Target, a bacterial integrase catalytic domain-containing protein (possibly just one domain): MERKFIQIAPNLIRVPDTAELTYGRNNKVRLHVVLDLYGRYVLSYHISPTETAEAAIEAFKRASKQAGTFAPLIHTDRGAAYTSKDFNNYLTSNNSKHSLSLRPALRLITQ

Starting design, a 79-residue minibinder: SRVYNFGGKEYPAEEFIELLGGREALESLIEVVEEYIEELEEEVEELEEEGEEENEIEILILRRKIALTKMVLAQLKAA

The two are predicted to dock like this:
Amino acid sequence: MERKFIQIAPNLIRVPDTAELTYGRNNKVRLHVVLDLYGRYVLSYHISPTETAEAAIEAFKRASKQAGTFAPLIHTDRGAAYTSKDFNNYLTSNNSKHSLSLRPALRLITQ
Amino acid sequence: SRVYNFGGKEYPAEEFIELLGGREALESLIEVVEEYIEELEEEVEELEEEGEEENEIEILILRRKIALTKMVLAQLKAA
Repeated sequence: MERKFIQIAPNLIRVPDTAELTYGRNNKVRLHVVLDLYGRYVLSYHISPTETAEAAIEAFKRASKQAGTFAPLIHTDRGAAYTSKDFNNYLTSNNSKHSLSLRPALRLITQ
Repeated sequence: SRVYNFGGKEYPAEEFIELLGGREALESLIEVVEEYIEELEEEVEELEEEGEEENEIEILILRRKIALTKMVLAQLKAA
């Protein structure tokens, strides 16, 4: 089967991303985003001085508030924030499953 | 009017600008975000040249990231 693209529905799969932005003389912020893989809506972003589990959880809380619902699948890389106990407890409390690597058919890529 | 999230809390524009380091720092951040968007767009082009079919999911994720980051840029410029 040559199908590489999975048909995606809204609020099914969410993918976080964090960009470190260095600006001014020596200022740093992190742009935390949470993407809905379907792409019909932008879920959330926030700017933070930190790249902690707490900041990652905040990004997902904002995404769920914007969408009005939790997603059943959260796909992340194996970064420290996403493997933390606090992050995974948050996901479990929302009945979300955590996928750290998906089969090639989905090709949801860790960065 | 418009509120800005920083570190999980929401602030009016003037406080948000102060947290970033002032108006000059905000302008620098805007330039950095513009450059970041250009880098993402170049990455899409590279993946398309490599093989659009083979990189379909990665291109999709990047395009969504670009769209979101452009919205962030617009919000920063509105401050």

The site lay mostly on the target's strands. Binder helix 2 rested against target Ala19, Leu21 and Tyr23, while helix 3 covered target Leu31, Val33, Leu35, Val42 and Tyr45. Binder Phe6 and Gly7 met the strand carrying target Ile47. All structures and binding outcomes here were computed, not measured.

## Step 1

Carrying glutamate 10 to arginine, alanine 25 to valine, leucine 68 to alanine and glutamine 75 to leucine, the binder was predicted to bind far worse than the starting design, which remained the current lead. Arg10 put a positive charge beside target Arg62, Ala68 lost target Val33 and Val42, and Leu75 gave up a hydrogen bond to target Tyr45. The pose also shifted. Repulsion and lost contacts may both have contributed.

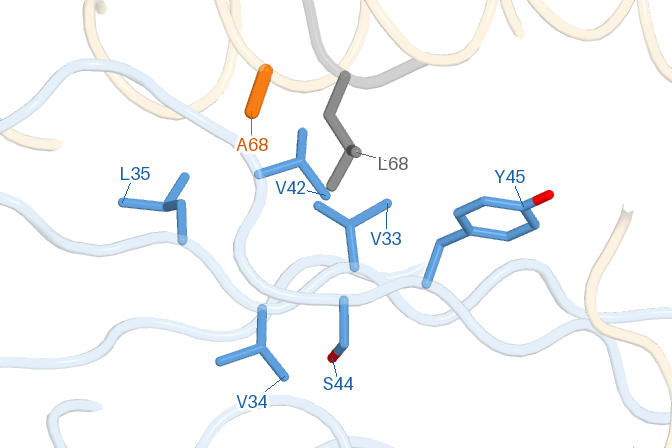
Leucine 68 to alanine near target Val33, Leu35 and Val42, with the old side chain gray, the new one orange and target residues blue. Each close-up shows one of several predicted models, with close polar atoms joined by dashes; only those that persist from model to model count as bonds in the text.

## Step 2

With phenylalanine 6 to tyrosine, phenylalanine 16 to tyrosine, glutamate 56 to aspartate and leucine 60 to phenylalanine, the current lead was roughly matched in predicted binding, and it stayed. Tyr6 lay against target Ile47 and Pro49 as phenylalanine had, suggesting that either ring fitted. Asp56 lost target Phe5, while Phe60 reached target Gly39.

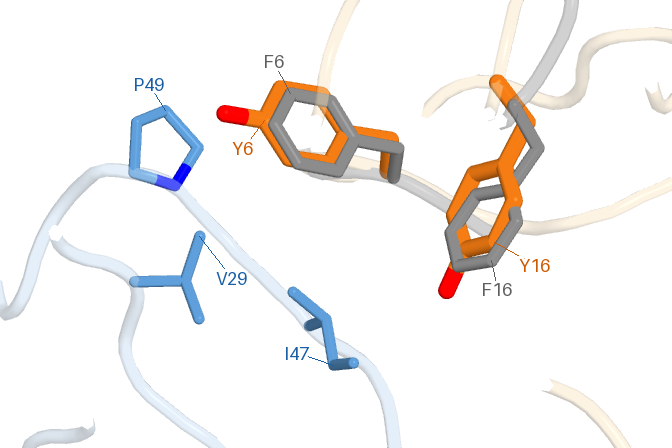
Phenylalanines 6 and 16 to tyrosine, with target Val29, Ile47 and Pro49.

## Step 3

Glutamate 10 to serine, phenylalanine 16 to histidine, leucine 29 to valine and isoleucine 57 to methionine were worth a look, because together they sharply impaired predicted binding. The variant could not be placed reliably. Leu29, on helix 2, had touched target Leu21 and Tyr23, so shortening it may have left a hydrophobic gap.

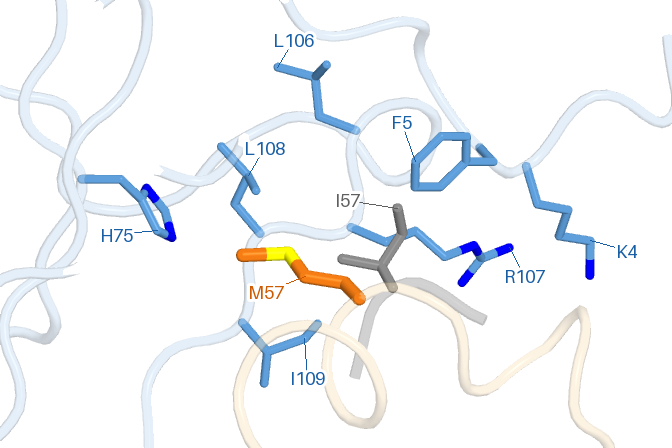
Isoleucine 57 to methionine, overlaid on the earlier pose near target Phe5 and Leu106.

## Step 4

Carrying glutamate 43 to lysine, glutamate 54 to aspartate, leucine 68 to alanine and valine 72 to alanine, the binder was predicted to bind better and became the current lead. Positions 43 and 54 made no lasting target contact. On helix 3, Ala68 still touched target Val33 and Val42, and Ala72 kept target Tyr45.

Binder Thr69 now reached target Leu31, and binder Arg64 hydrogen-bonded to the backbone of target Arg40. Two smaller side chains may have let the helix settle better. Ala68 had also appeared in step 1, so it did not guarantee a gain.

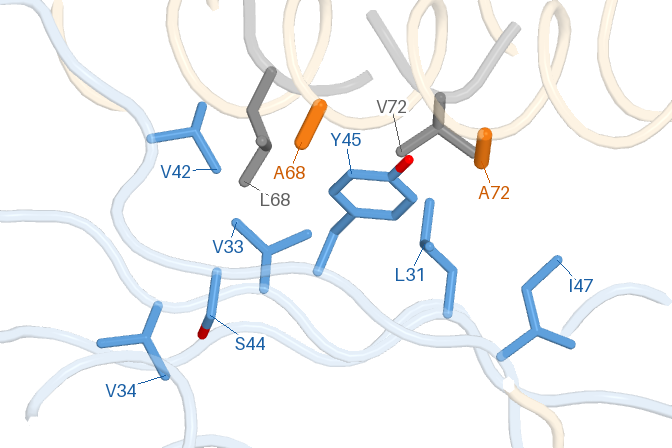
Leucine 68 and valine 72 to alanine, with target Leu31, Val33, Val42 and Tyr45.

## Step 5

Had leucine 20 to methionine, leucine 29 to methionine, leucine 60 to alanine and alanine 68 to leucine gone ahead, predicted binding would have fallen far below the current lead's. No dependable pose emerged. Flexible methionines may have fitted less well around target Tyr23, and Leu68 restored bulk to helix 3.

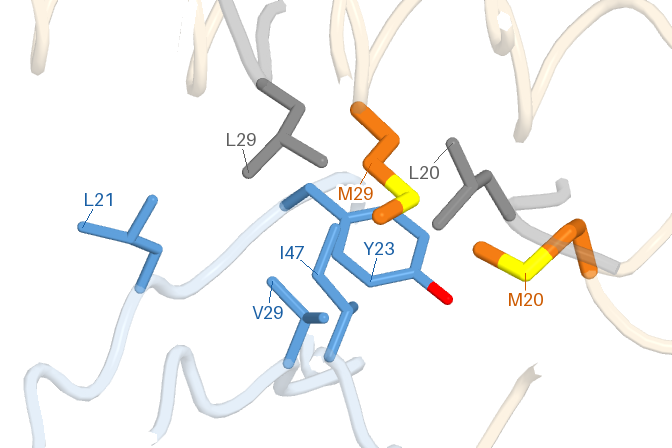
Leucines 29 and 20 to methionine, with target Leu21, Tyr23 and Val29.

## Step 6

Phenylalanine 6 to glutamine, leucine 29 to glutamine, valine 32 to phenylalanine and leucine 76 to valine were notable for a large drop in predicted binding. The pose became uncertain. Polar glutamines probably suited the hydrophobic surface around target Leu21, Val29 and Ile47 poorly, and Phe32 may have crowded target Tyr23.

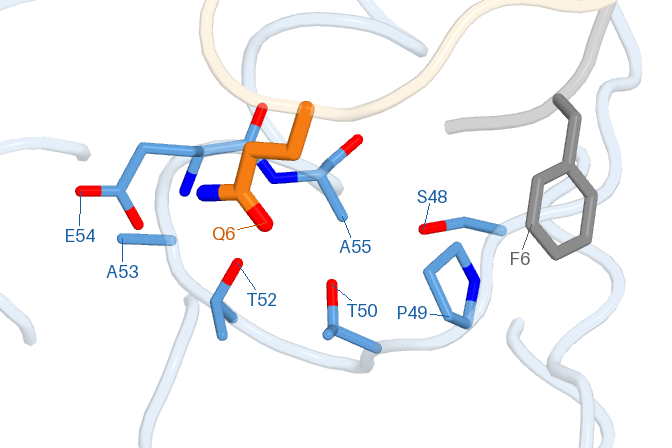
Phenylalanine 6 to glutamine, overlaid on the earlier pose near target Ser48 and Pro49.

## Step 7

Carrying tyrosine 36 to phenylalanine, glutamate 53 to lysine and alanine 68 to leucine, the binder was predicted to bind worse than the current lead. Phe36 kept target Ala19 and Leu21, and position 53 still had no steady partner. Leu68 added contacts with target Ser44 and Tyr45, but binder Arg64 moved its hydrogen bond from the backbone of target Arg40 to that of Gly39. The extra bulk may have changed how helix 3 sat.

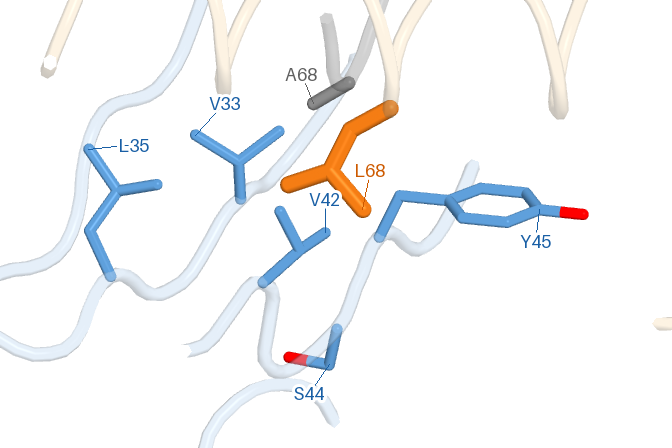
Alanine 68 to leucine, with target Val33, Val42, Ser44 and Tyr45.

## Step 8

Against leucine 20 to serine, leucine 60 to isoleucine and alanine 68 to valine, the current lead remained the better predicted binder. Ser20 preserved the hydrogen bond to target Tyr23, which used the binder's backbone. Val68 traded target Val42 for Tyr45, and binder Arg64 lost target Arg40, again suggesting little room at position 68.

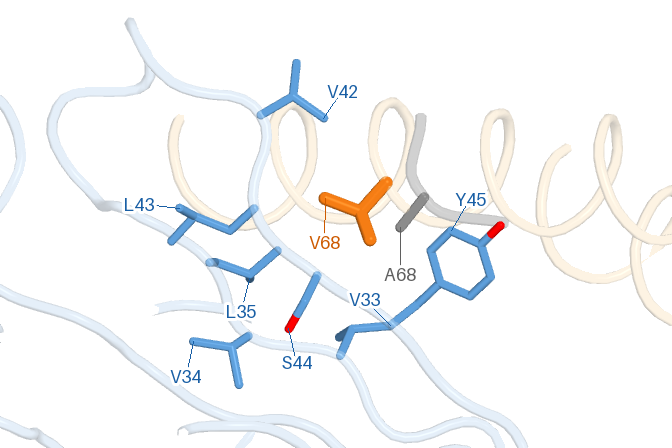
Alanine 68 to valine, with target Val33, Val42 and Tyr45.

## Step 9

Leucine 20 to isoleucine, leucine 29 to tyrosine, glutamate 56 to valine and leucine 60 to glutamine merited attention, because they greatly weakened predicted binding. No convincing complex formed. Positions 56 and 60 had only grazed the target, so a likelier cause lay near target Tyr23, where binder Tyr29 may have been too large.

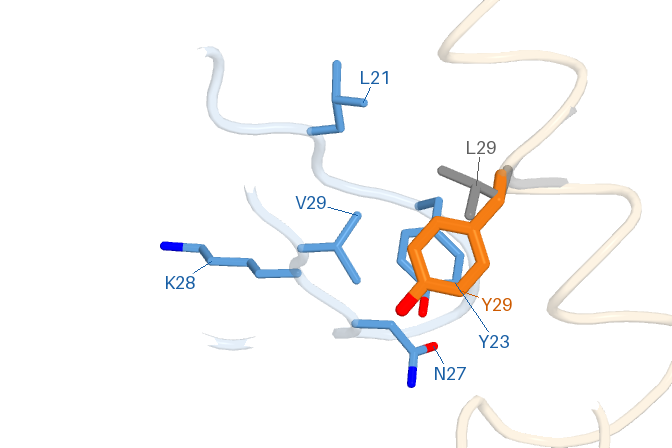
Leucine 29 to tyrosine, overlaid on the earlier pose near target Leu21, Tyr23 and Val29.

## Step 10

Carrying valine 32 to alanine, glutamate 46 to arginine and glutamine 75 to histidine, the binder was predicted to bind better and became the current lead. Gln75 had only brushed target Tyr45, whereas the His75 ring lay against it and formed a hydrogen bond. Ala32 kept target Leu21 but released Tyr23, and Arg46 had no steady partner.

The pose shifted, pairing the backbones of binder Asn5 and target Ile47 and forming a salt bridge between binder Glu10 and target Arg62. Either Ala32 or His75 could have encouraged that fit.

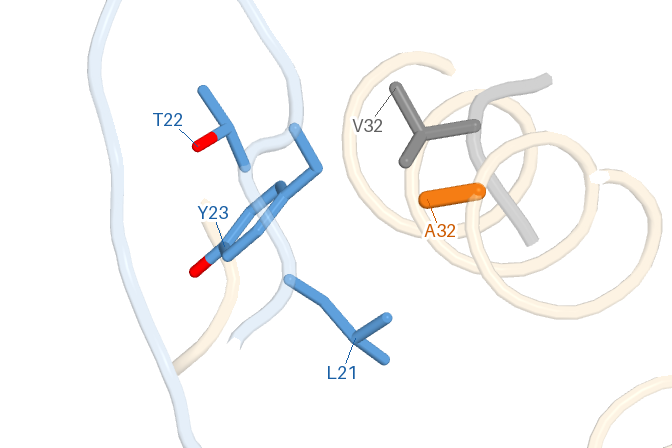
Valine 32 to alanine, with target Leu21, Thr22 and Tyr23.

## Step 11

Had glutamate 10 to isoleucine, isoleucine 57 to glutamate and arginine 64 to glutamate gone ahead, predicted binding would have been worse than the current lead's. Ile10 forfeited the salt bridge to target Arg62. Glu64 lost the hydrogen bonds to the backbone of target Leu37 and Tyr38, as expected of a carboxylate, which cannot donate to carbonyls. New contacts from Glu57 to target Arg3 and Phe5 apparently did not compensate.

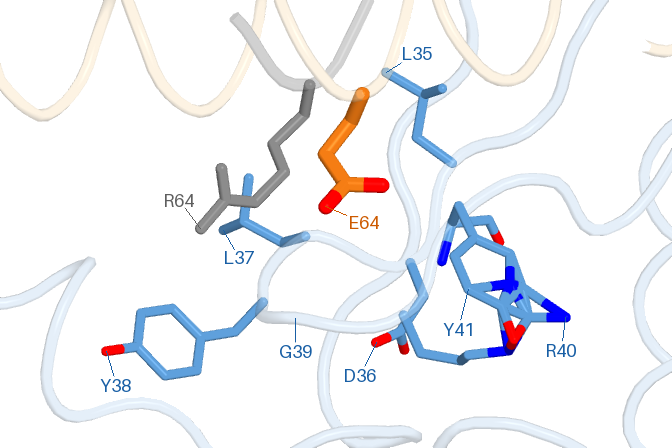
Arginine 64 to glutamate, with target Leu37, Tyr38 and Gly39.

## Step 12

Leucine 20 to lysine, alanine 25 to leucine, arginine 64 to asparagine and lysine 65 to alanine were worth a look, because they severely impaired predicted binding. The binder had no reliable placement. Ala65 could not keep the salt bridge to target Asp17, and Asn64 probably lacked arginine's reach. The other two edits both altered residues facing target Tyr23.

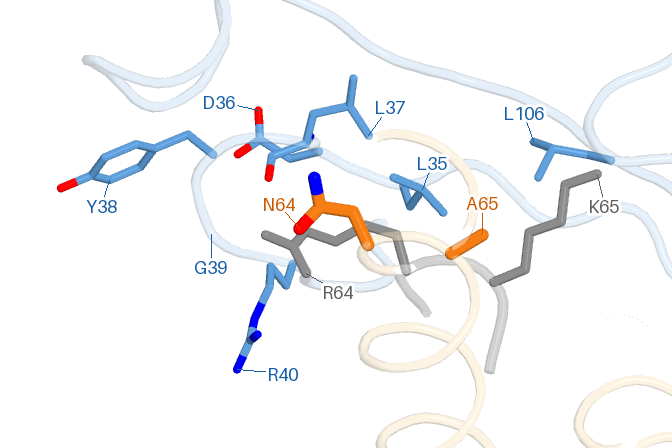
Arginine 64 to asparagine and lysine 65 to alanine, with target Leu35, Leu37 and Tyr38.

## Step 13

Carrying leucine 26 to valine, glutamate 39 to phenylalanine, lysine 43 to glutamate and leucine 76 to tyrosine, the binder was predicted to bind better and became the current lead. Two previously unengaged helix 2 positions joined the interface: Phe39 lay across target Leu106, Arg107 and Leu108, and the restored Glu43 touched target Leu106.

Tyr76 exchanged target Tyr45 for Leu31 and Ile47, while Val26 made no lasting contact. Binder Glu56 gained a salt bridge to target Arg3, though binder His75 lost its hydrogen bond. The new rings plausibly helped by covering hydrophobic surface, but neither was tested alone.

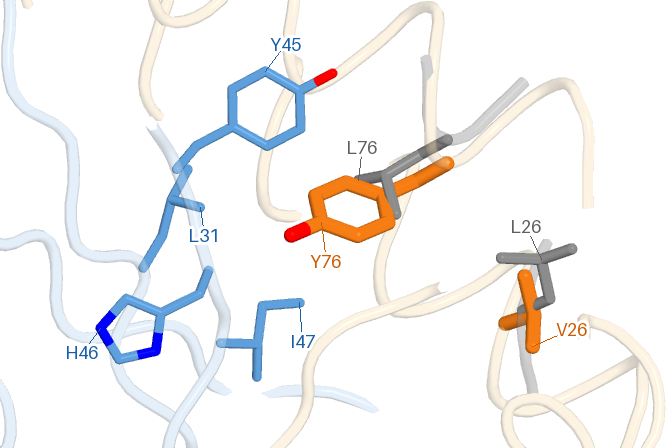
Leucine 76 to tyrosine and leucine 26 to valine, with target Leu31, Tyr45 and Ile47.

## Step 14

Against alanine 32 to methionine, glutamate 35 to proline, phenylalanine 39 to valine and alanine 68 to glutamate, the current lead remained by far the better predicted binder. The variant's pose was unresolved. Proline may have disrupted helix 2, valine removed the ring beside target Leu106, and Glu68 put a charge where alanine had touched target Val42.

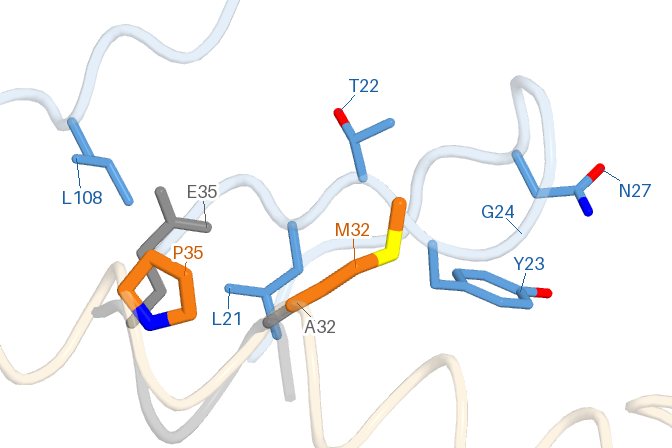
Alanine 32 to methionine and glutamate 35 to proline, overlaid on the earlier pose near target Leu21 and Leu108.

## Step 15

Phenylalanine 6 to tryptophan, glutamate 58 to isoleucine and methionine 71 to proline were notable for a steep fall in predicted binding. No trustworthy pose remained. Ile58 could not form a salt bridge with target Arg103, Pro71 may have distorted helix 3 beside target Val42, and Trp6 may have been oversized.

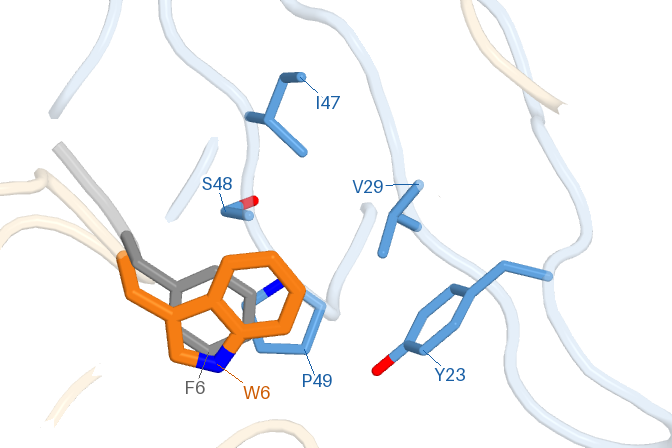
Phenylalanine 6 to tryptophan, with target Val29, Ile47 and Pro49.

## Step 16

Carrying glutamate 10 to aspartate, phenylalanine 39 to tyrosine, glutamate 58 to aspartate and arginine 64 to serine, the binder was predicted to bind far worse than the current lead. Both aspartates kept their salt bridges. Tyr39, however, lost the target's Leu106 to Leu108 stretch, and the short Ser64 lost the hydrogen bonds to the backbone of target Leu37 and Tyr38, making these two the likelier causes.

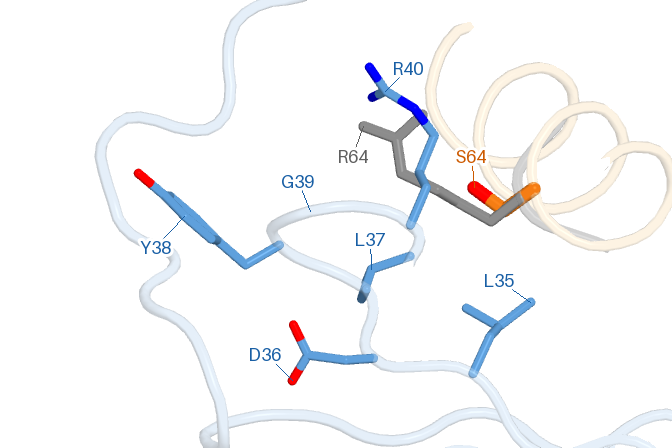
Arginine 64 to serine, with target Leu35, Leu37, Tyr38 and Arg40.

## Step 17

Had leucine 20 to tryptophan, glutamate 56 to tyrosine and methionine 71 to phenylalanine gone ahead, predicted binding would have dropped far below the current lead's. The complex could not be modelled with confidence. The larger rings may have crowded target Tyr23 and Val42, and Tyr56 removed the charge paired with target Arg3.

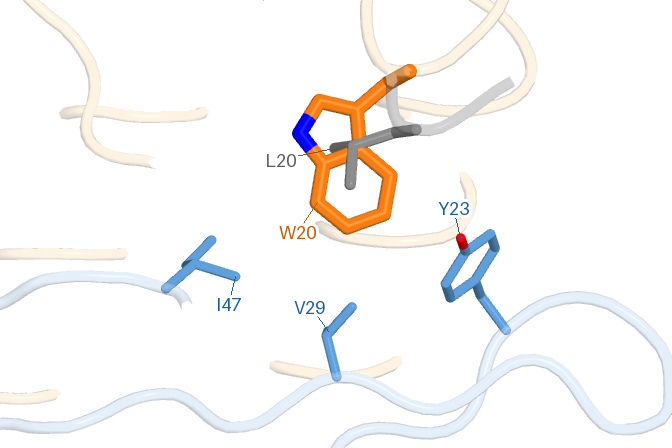
Leucine 20 to tryptophan, with target Tyr23, Val29 and Ile47.

## Step 18

Leucine 29 to tyrosine, glutamate 53 to alanine, glutamate 56 to tryptophan and tyrosine 76 to glutamine merited attention, because they greatly reduced predicted binding. As with every variant that replaced Leu29, the pose was uncertain. Losing the ring against target Leu31 and Ile47, and the charge facing target Arg3, may have added to the cost.

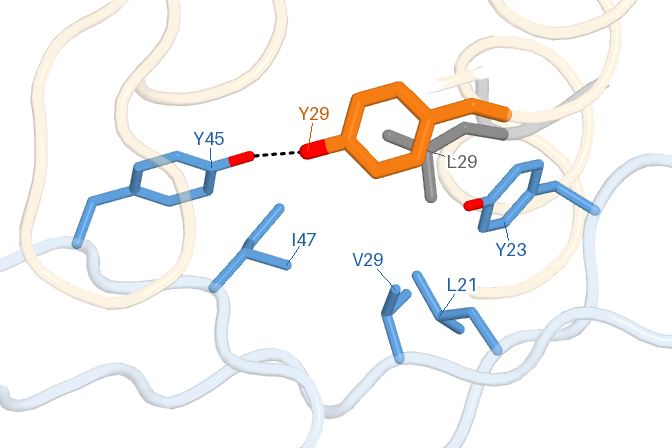
Leucine 29 to tyrosine, with target Leu21, Tyr23 and Ile47.

## Step 19

Carrying alanine 32 to leucine, glutamate 35 to glutamine and leucine 60 to glutamate, the binder was predicted to bind far worse than the current lead. Leu32 added target Thr22 and Gln111, but binder Leu20 and Ser28 no longer rested against target Tyr23, and Ser28 lost its hydrogen bond to the backbone of target Gly24. The larger side chain may have wedged helix 2 away. Glu60 also gave up the hydrophobic contact with target Leu37.

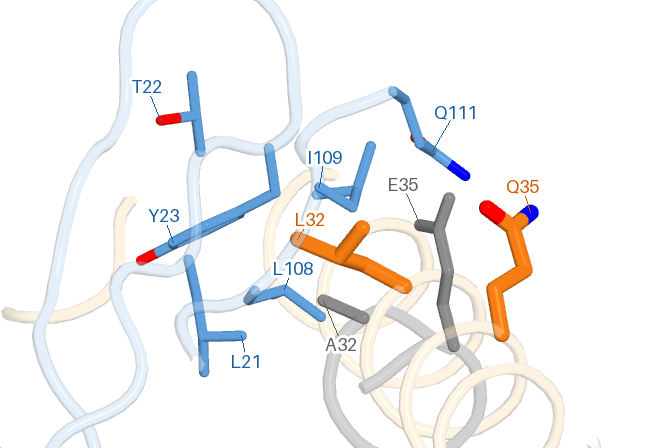
Alanine 32 to leucine and glutamate 35 to glutamine, with target Leu21, Thr22, Tyr23 and Gln111.

## The final design

The best design overall came from step 13: SRVYNFGGKEYPAEEFIELLGGREAVESLIEAVEEYIEFLEEEVERLEEEGEEDNEIEILILRRKIAATKMALAHYKAA

It combined the edits of steps 4, 10 and 13, with position 43 back at glutamate. It was predicted to bind far better than the starting design, through a confidently modelled interface.

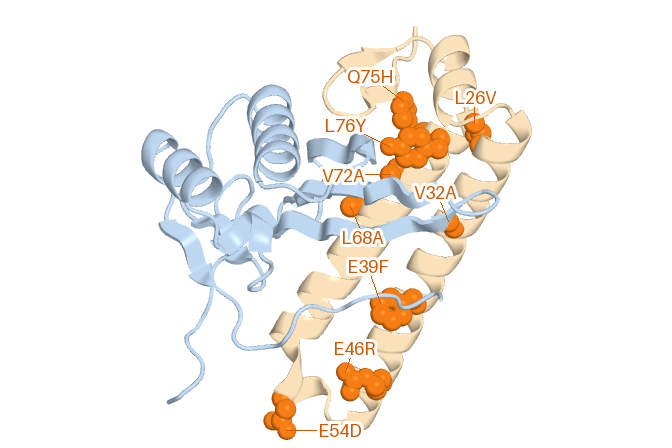
The final complex, with the target pale blue, the binder pale orange and side chains that differ from the start as orange spheres.

## What this target wants

Edits always came in groups, so preferences at single positions are inferences. The predictions favored a closely fitted hydrophobic center, with binder Leu20 and Leu29 around target Tyr23 and phenylalanine, or possibly tyrosine, at binder position 6 against target Ile47 and Pro49. They favored alanine at binder positions 32, 68 and 72, where the helices crossed the target, and rings farther out: Phe39 on the target's Leu106 loop, His75 on target Tyr45, and Tyr76 on target Leu31 and Ile47.

Around that center, they favored binder Arg64 donating hydrogen bonds to the target backbone at Leu37 and Tyr38. The best design also paired binder Glu10, Glu56, Glu58 and Lys65 with target Arg62, Arg3, Arg103 and Asp17, respectively.

Predicted binding fell whenever a step replaced binder Leu20, Leu29 or Arg64, enlarged position 32 or 68, removed the negative charge at position 10, or put proline into an interface helix, so those are the edits the predictions suggest avoiding.